Designing a nanobody against a Lar family restriction alleviation protein

How does a binder grip a surface where acidic side chains lie among aromatic rings, aliphatic groups and exposed backbone? Nonpolar groups gain from burial, while charges and backbone amides need partners to replace the water they lose. This site on a Lar family restriction alleviation protein poses both problems to a nanobody.

Target sequence: MSDTKLKPCPFCGYNKLKIDRKRKREGYTGLDDIVYYDTYSVRCPKCFSRGGAVGGRVLSRISYDGELPEWATTADELQAKAARAWNRRANND

Starting nanobody: QVQLVESGGGLVQPGGSLRLSCAASGFPISKGEMTWVRQAPGKGPEWIATILDKGSTRYDDSTKGRFTISRDNAKNTLYLQMTSLKPEDTALYYCAKDWFFSMKDGSLRSDYRGPGTQVTVSS

Folding the sequences together gives this model.
Amino acid sequence: MSDTKLKPCPFCGYNKLKIDRKRKREGYTGLDDIVYYDTYSVRCPKCFSRGGAVGGRVLSRISYDGELPEWATTADELQAKAARAWNRRANND
Amino acid sequence: QVQLVESGGGLVQPGGSLRLSCAASGFPISKGEMTWVRQAPGKGPEWIATILDKGSTRYDDSTKGRFTISRDNAKNTLYLQMTSLKPEDTALYYCAKDWFFSMKDGSLRSDYRGPGTQVTVSS
Repeated sequence: MSDTKLKPCPFCGYNKLKIDRKRKREGYTGLDDIVYYDTYSVRCPKCFSRGGAVGGRVLSRISYDGELPEWATTADELQAKAARAWNRRANND
Repeated sequence: QVQLVESGGGLVQPGGSLRLSCAASGFPISKGEMTWVRQAPGKGPEWIATILDKGSTRYDDSTKGRFTISRDNAKNTLYLQMTSLKPEDTALYYCAKDWFFSMKDGSLRSDYRGPGTQVTVSS
């Protein structure tokens, strides 16, 4: 979580950035958990610049013991990846 | 490195019984969700049964009461005990780890699956 702090917008300097999620239902498991394909990106609401989008499969819930299939990820991991993609743009130059 | 290998299929008369085995290597079978799936020629894949890491089980209604999923964690092996077999049970049976159905393309996806073992129930 500390590694995912969002840097200010590299174009306008605004620091109250937003994290957007776009979600599609892709399927289901044998236990009827919903499989979503989520896409996250960081947006500056002042100048409307947007960081790189990252996507992955997220389960509606983790089955019983908390272990994820290898094909799945978490909202937290996608948010961290989106934040890193945004921060890489802020560090160029 | 992860491998699943099914065995125990064969030709059996209607009303007969078979026990299928799925030997796992590269991961402990007690972790994750293990599933039996079957596929008959010209048909899509069909979920049969799942066993969870804590041992609870779920079954498709069409085979409930006739088929039993189990595992032996010491031998790292999953089993499907089949009884009261019918000609419509004829299919390729395979085991899979962490299965899901994709509505996008109609495919069955899993982390790992085996090549399957053929069960043929002849009249």

Numbering runs sequentially along each chain and follows no antibody scheme. All structures and outcomes are computed rather than measured, with each mutation's effect inferred from how a structure prediction model scores the interface.

At the start, the nanobody's CDR3 loop pairs with the target strand at E26 and Y28 and reaches the target loop from P69 to W71, while CDR1 and CDR2 meet target L31. Each variant is made from the best design so far, the incumbent, and compared with it.

1. Q: What does R58K do in CDR2? A: Predicted binding is about the same, and the incumbent stays. Arginine forms a salt bridge with target D32 and a hydrogen bond to the backbone of target L31. Lysine keeps the bridge and trades the bond for packing, so either cation seems to serve.

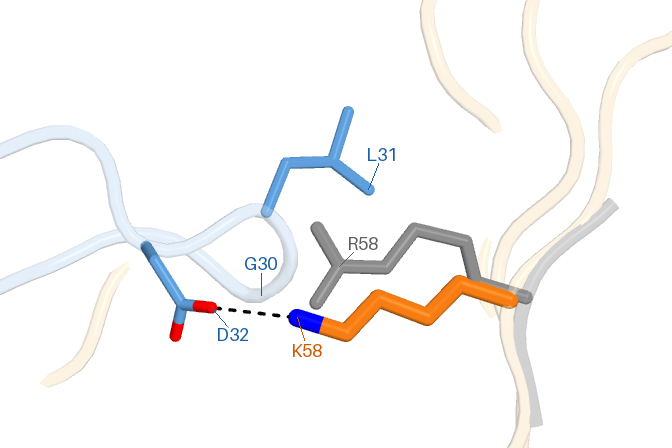
R58K near target G30, L31 and D32, with the old side chain gray, the new one orange and target residues blue. In every panel, a dashed line is a polar contact in that particular model; the text goes by what most predictions agree on, which may be fewer bonds.

2. Q: How does F100L fare in CDR3? A: The modelled interaction gets weaker. Phenylalanine lies against target T29, V35, R57 and W71, whereas the leucine variant cannot be placed reliably. A smaller, nonaromatic side chain probably cannot span that broad patch.

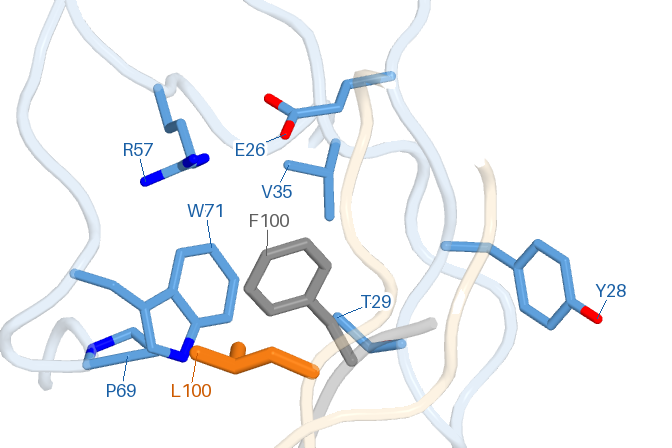
F100L laid onto the earlier pose, with target T29, V35, R57 and W71.

3. Q: What happens with L52V, F100Y and F101M together? A: This variant comes out behind in the prediction. The original residues touch target L31, the patch around target V35, and target Y28, respectively. The new pose is uncertain, and no single mutation can take the blame.

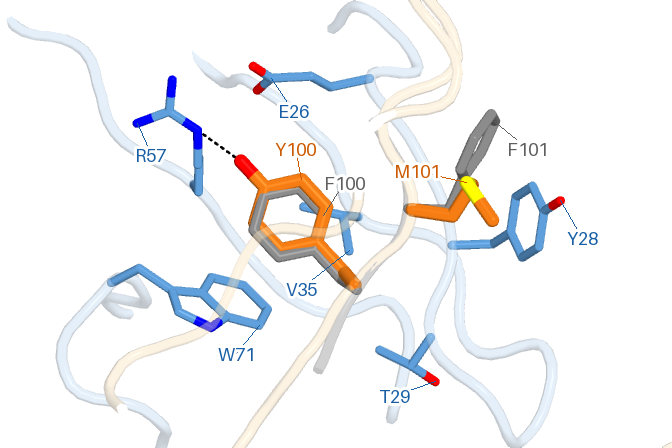
F100Y and F101M near target Y28, V35, R57 and W71.

4. Q: What about R58L, D98M and D111F? A: The combination is predicted to weaken binding, and its pose is unreliable. It removes side chains that form a salt bridge with target D32, rest on target P69, and hydrogen-bond to the backbone of target E70 and W71. Lost polar contacts may matter, but the effects cannot be separated.

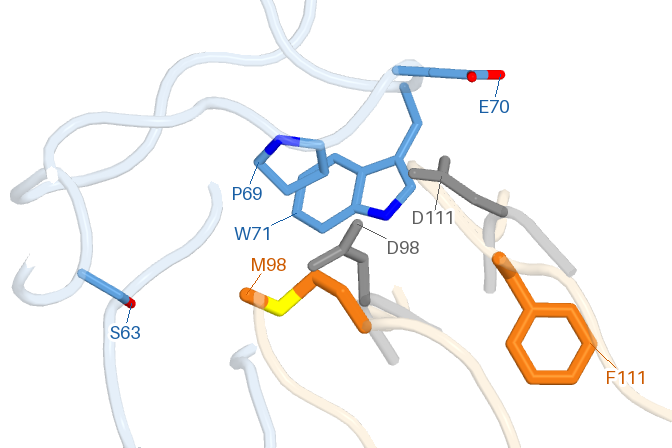
D111F and D98M laid onto the earlier pose, with target P69, E70 and W71.

5. Q: How does D98W compare? A: It is inferior by the score. Aspartate sits against target P69 while its backbone hydrogen-bonds to target W71. Tryptophan may be too bulky for that close approach, though there is no dependable pose to confirm it.

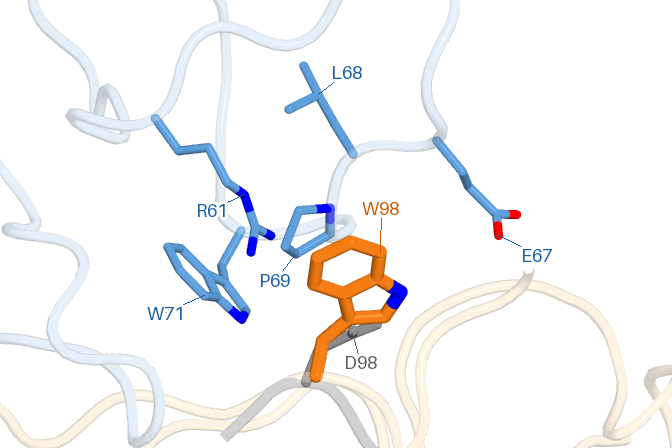
D98W near target E67, L68, P69 and W71.

6. Q: Does T50P in CDR2 make a difference? A: The prediction stays about level, so threonine remains. A glancing contact with target L31 gives way to one with target G30, and binder D111 stops resting on target P69, at no evident cost.

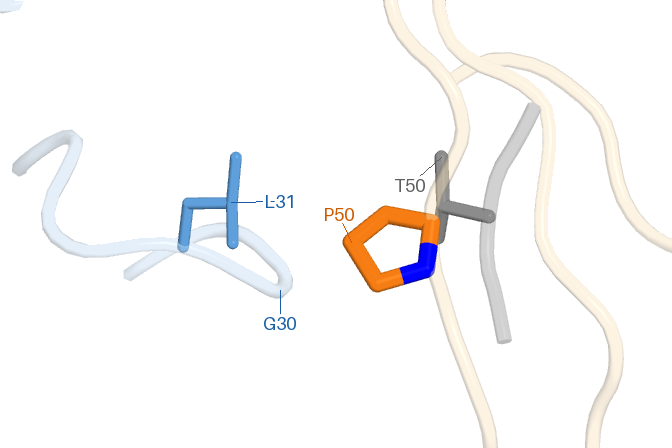
T50P beside target G30 and L31.

7. Q: What follows from F101N in CDR3? A: The modelled interaction weakens, and the pose becomes doubtful. F101 meets target Y28 through both packing and a backbone-to-backbone hydrogen bond. Asparagine could in principle keep the bond, which suggests that the ring's packing is what it lacks.

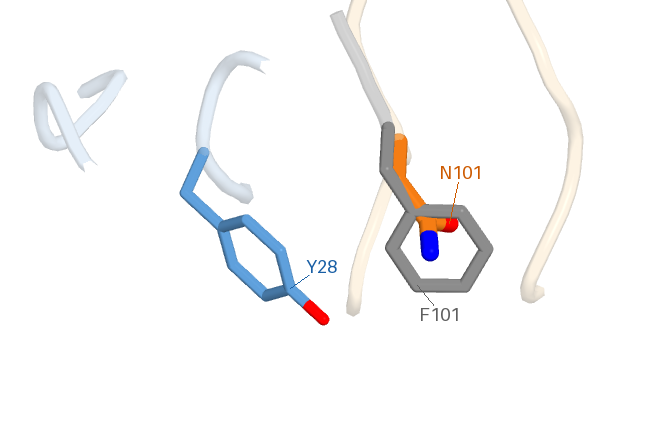
F101N beside target Y28.

8. Q: And F101V? A: It too comes out behind in the prediction, without a settled pose. Valine is nonpolar and suits strands, so those properties appear insufficient. Target Y28 may need a larger, flatter partner.

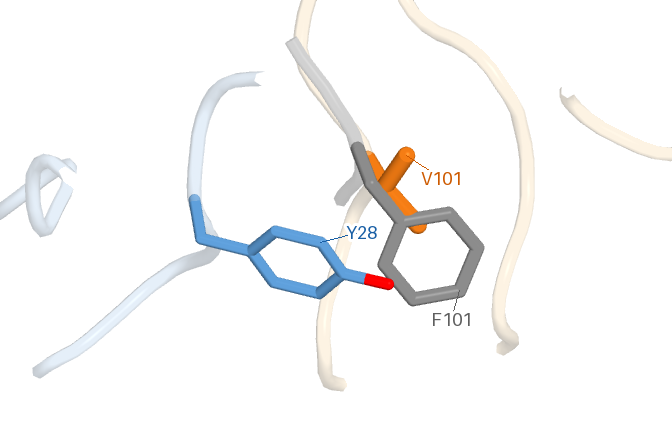
F101V beside target Y28.

9. Q: What do G32L, D53L and S102N do together? A: They are predicted to weaken binding. In the incumbent, G32 has no lasting target contact, D53 lies near the similarly charged target D65, and S102 grazes target E26 and G27. The variant cannot be positioned with confidence, and these contacts do not explain the loss.

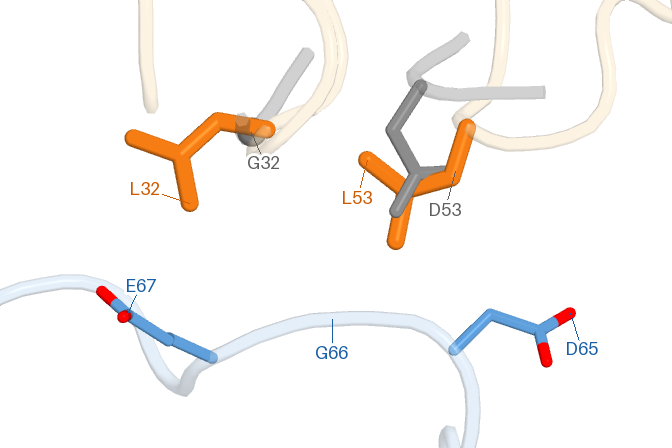
D53L and G32L near target D65, G66 and E67.

10. Q: How does Y112R in CDR3 perform? A: It roughly ties by the score and is set aside. Tyrosine lies against target E70 and hydrogen-bonds to it, while arginine forms a salt bridge there. The cost of stripping water from the charges may offset their attraction.

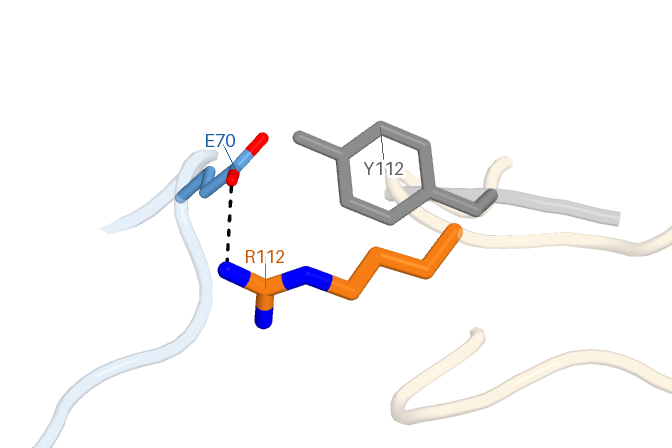
Y112R beside target E70.

11. Q: What about its neighbor, with D111S? A: Predicted binding hardly moves, and aspartate stays. Serine keeps the hydrogen bond to the backbone of target E70 but loses the one to target W71, along with the packing. Removing a negative charge near target E70 may compensate.

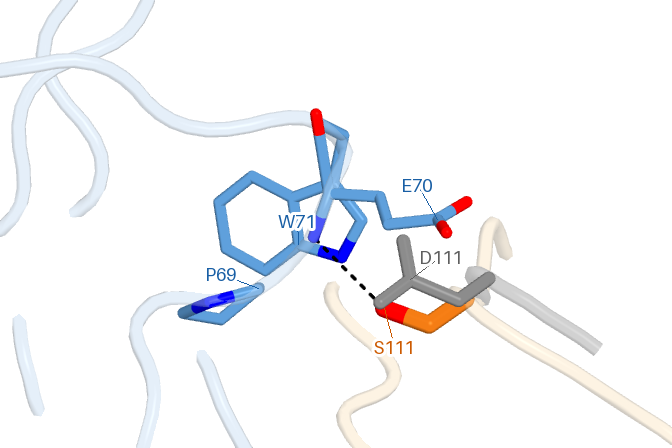
D111S near target P69, E70 and W71.

12. Q: What is the effect of S110A in CDR3? A: The modelled interaction gets stronger, making this the new incumbent. Serine only brushes target W71 and alanine has no consistent contact, so the contacts offer no explanation. An effect on loop shape is possible.

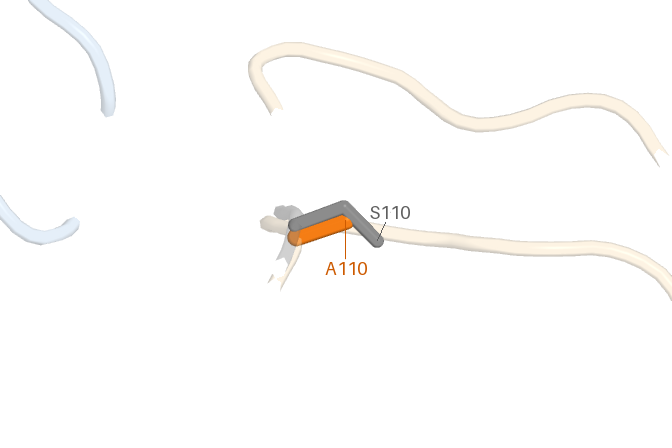
S110A, with no target residue close enough to be drawn.

13. Q: With A110 in place, how does D111Y fare? A: It falls far behind in the prediction and yields no trustworthy pose. Aspartate hydrogen-bonds to the backbone of target E70 and W71. Since serine is tolerated, tyrosine's bulk is a likelier cause than the missing charge.

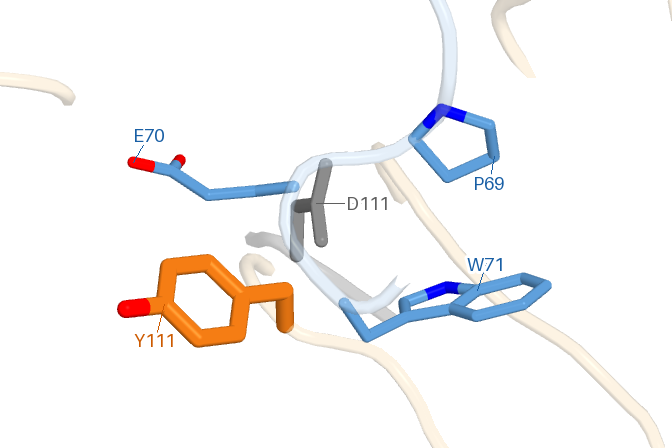
D111Y near target P69, E70 and W71.

14. Q: What does L52S do in CDR2? A: It is superior by the score and is carried forward. Serine still touches target L31, binder T50 now settles against target G30 and L31, and binder D53 is again near target D65. The smaller side chain may let the target loop sit more snugly against CDR2.

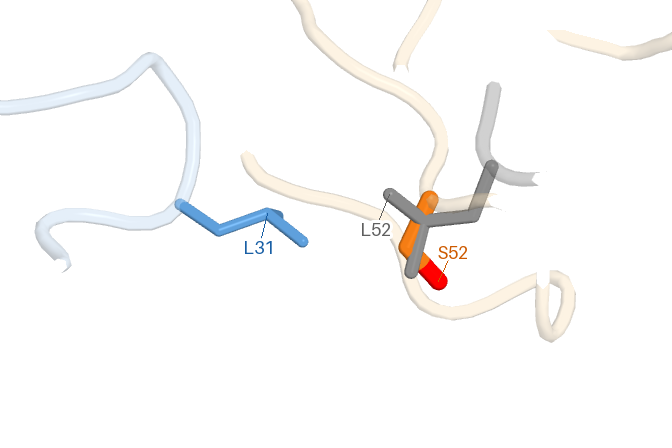
L52S beside target L31.

15. Q: How do P28T, F100Y and K104R combine? A: Predicted binding is essentially unchanged, so none is adopted here. Binder position 28 makes no steady contact either way. Tyrosine retains most of the ring's packing and hydrogen-bonds to target R57. R104 turns a faint contact with target E26 into a salt bridge, but binder S102 loses its hydrogen bond to that glutamate, so gains and losses may cancel.

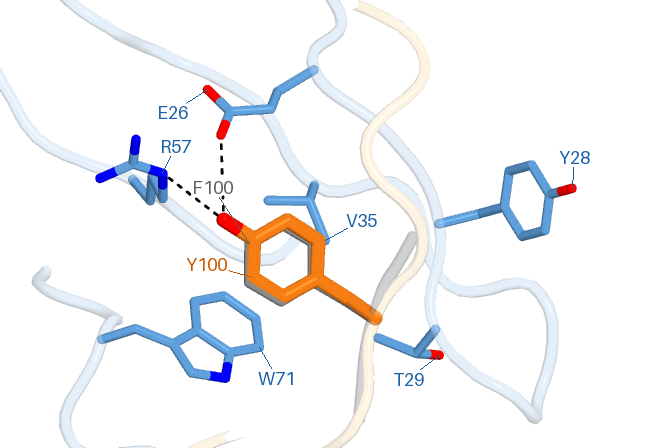
F100Y near target E26, T29, V35, R57 and W71.

16. Q: What does F100Y do alone? A: It comes out about even in the prediction, leaving the incumbent in place. Like phenylalanine, it lies against target T29, V35 and W71, and it adds hydrogen bonds to target E26 and R57. Binder S102 again loses its bond, and binder D53 moves away from target D65. The hydroxyl appears to fit without net benefit.

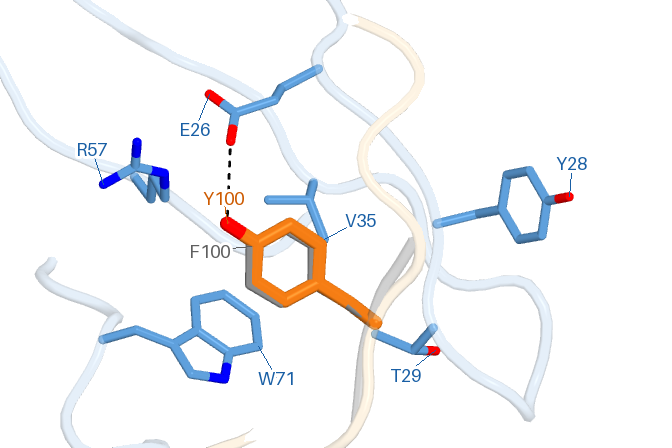
F100Y alone, near target E26, T29, V35, R57 and W71.

17. Q: What comes of D53S, F100W and K104R? A: The set is predicted to strengthen binding and becomes the incumbent. S53 removes a negative charge beside target D65, rests against that residue and hydrogen-bonds to the backbone of target G66. W100 keeps phenylalanine's partners and extends to target E26 and G27. R104 forms a salt bridge with target E26, though it nears the positive target R57. Elsewhere, binder K31 gains a backbone hydrogen bond with target E67, and binder S102 loses its bond to target E26. Less repulsion and broader packing are plausible causes, but no mutation earns the credit alone.

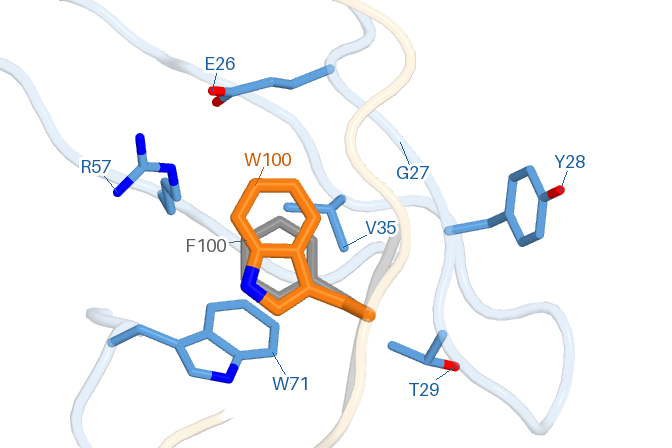
F100W near target E26, G27, T29, V35, R57 and W71.

18. Q: How does D111N compare? A: The modelled interaction is about as strong, and aspartate is retained. Asparagine hydrogen-bonds to target E70 without repelling it, but gives up aspartate's packing and its bonds to the target backbone. Binder E33 also loses contact with target L31. As with serine, the trade seems even.

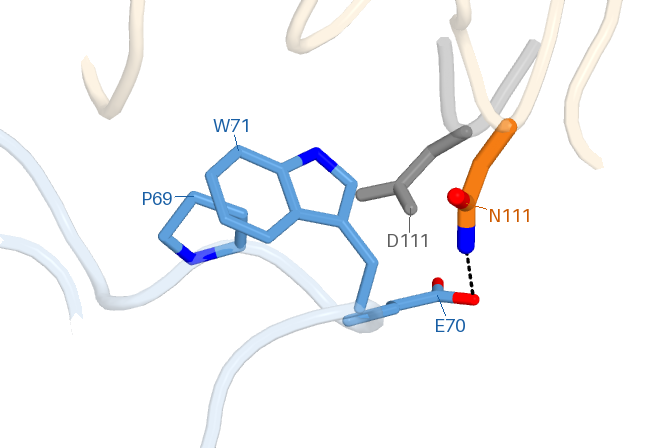
D111N near target P69, E70 and W71.

The best design overall is variant 17, which carries L52S, D53S, F100W, K104R and S110A. It comes out far ahead of the start in the prediction, with a confidently modelled interface.

Final nanobody: QVQLVESGGGLVQPGGSLRLSCAASGFPISKGEMTWVRQAPGKGPEWIATISSKGSTRYDDSTKGRFTISRDNAKNTLYLQMTSLKPEDTALYYCAKDWWFSMRDGSLRADYRGPGTQVTVSS

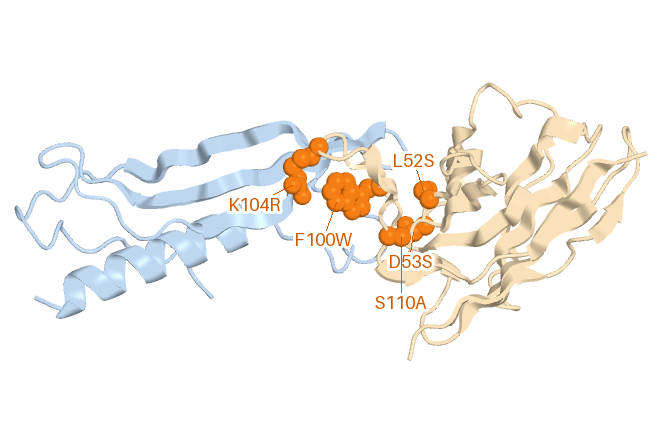
The final complex, with the target pale blue, the binder pale orange and side chains that differ from the start as orange spheres.

What does this target want from a binder? The predictions favor an aromatic CDR3 laid along its strand. Binder position 100 suits a large ring over target T29, V35, R57 and W71, with tryptophan in the best design. Binder F101 covers target Y28 and, with M103, pairs with the target backbone, while binder W99 meets target T29 and G30.

Around that core, the favored design has small polar residues in CDR2: S52 by target L31, and an uncharged S53 by target D65, although the latter is never tested alone. Binder R58, R104 and Y112 meet target D32, E26 and E70, respectively, and lysine at 58 or arginine at 112 scores similarly.

The predictions argue against smaller, nonaromatic residues at binder positions 100 and 101, and against bulky rings at 98 and 111, where compact polar side chains suit the target's P69 to W71 loop. They also caution against counting on an added salt bridge or hydrogen bond, which can leave modelled binding where it was.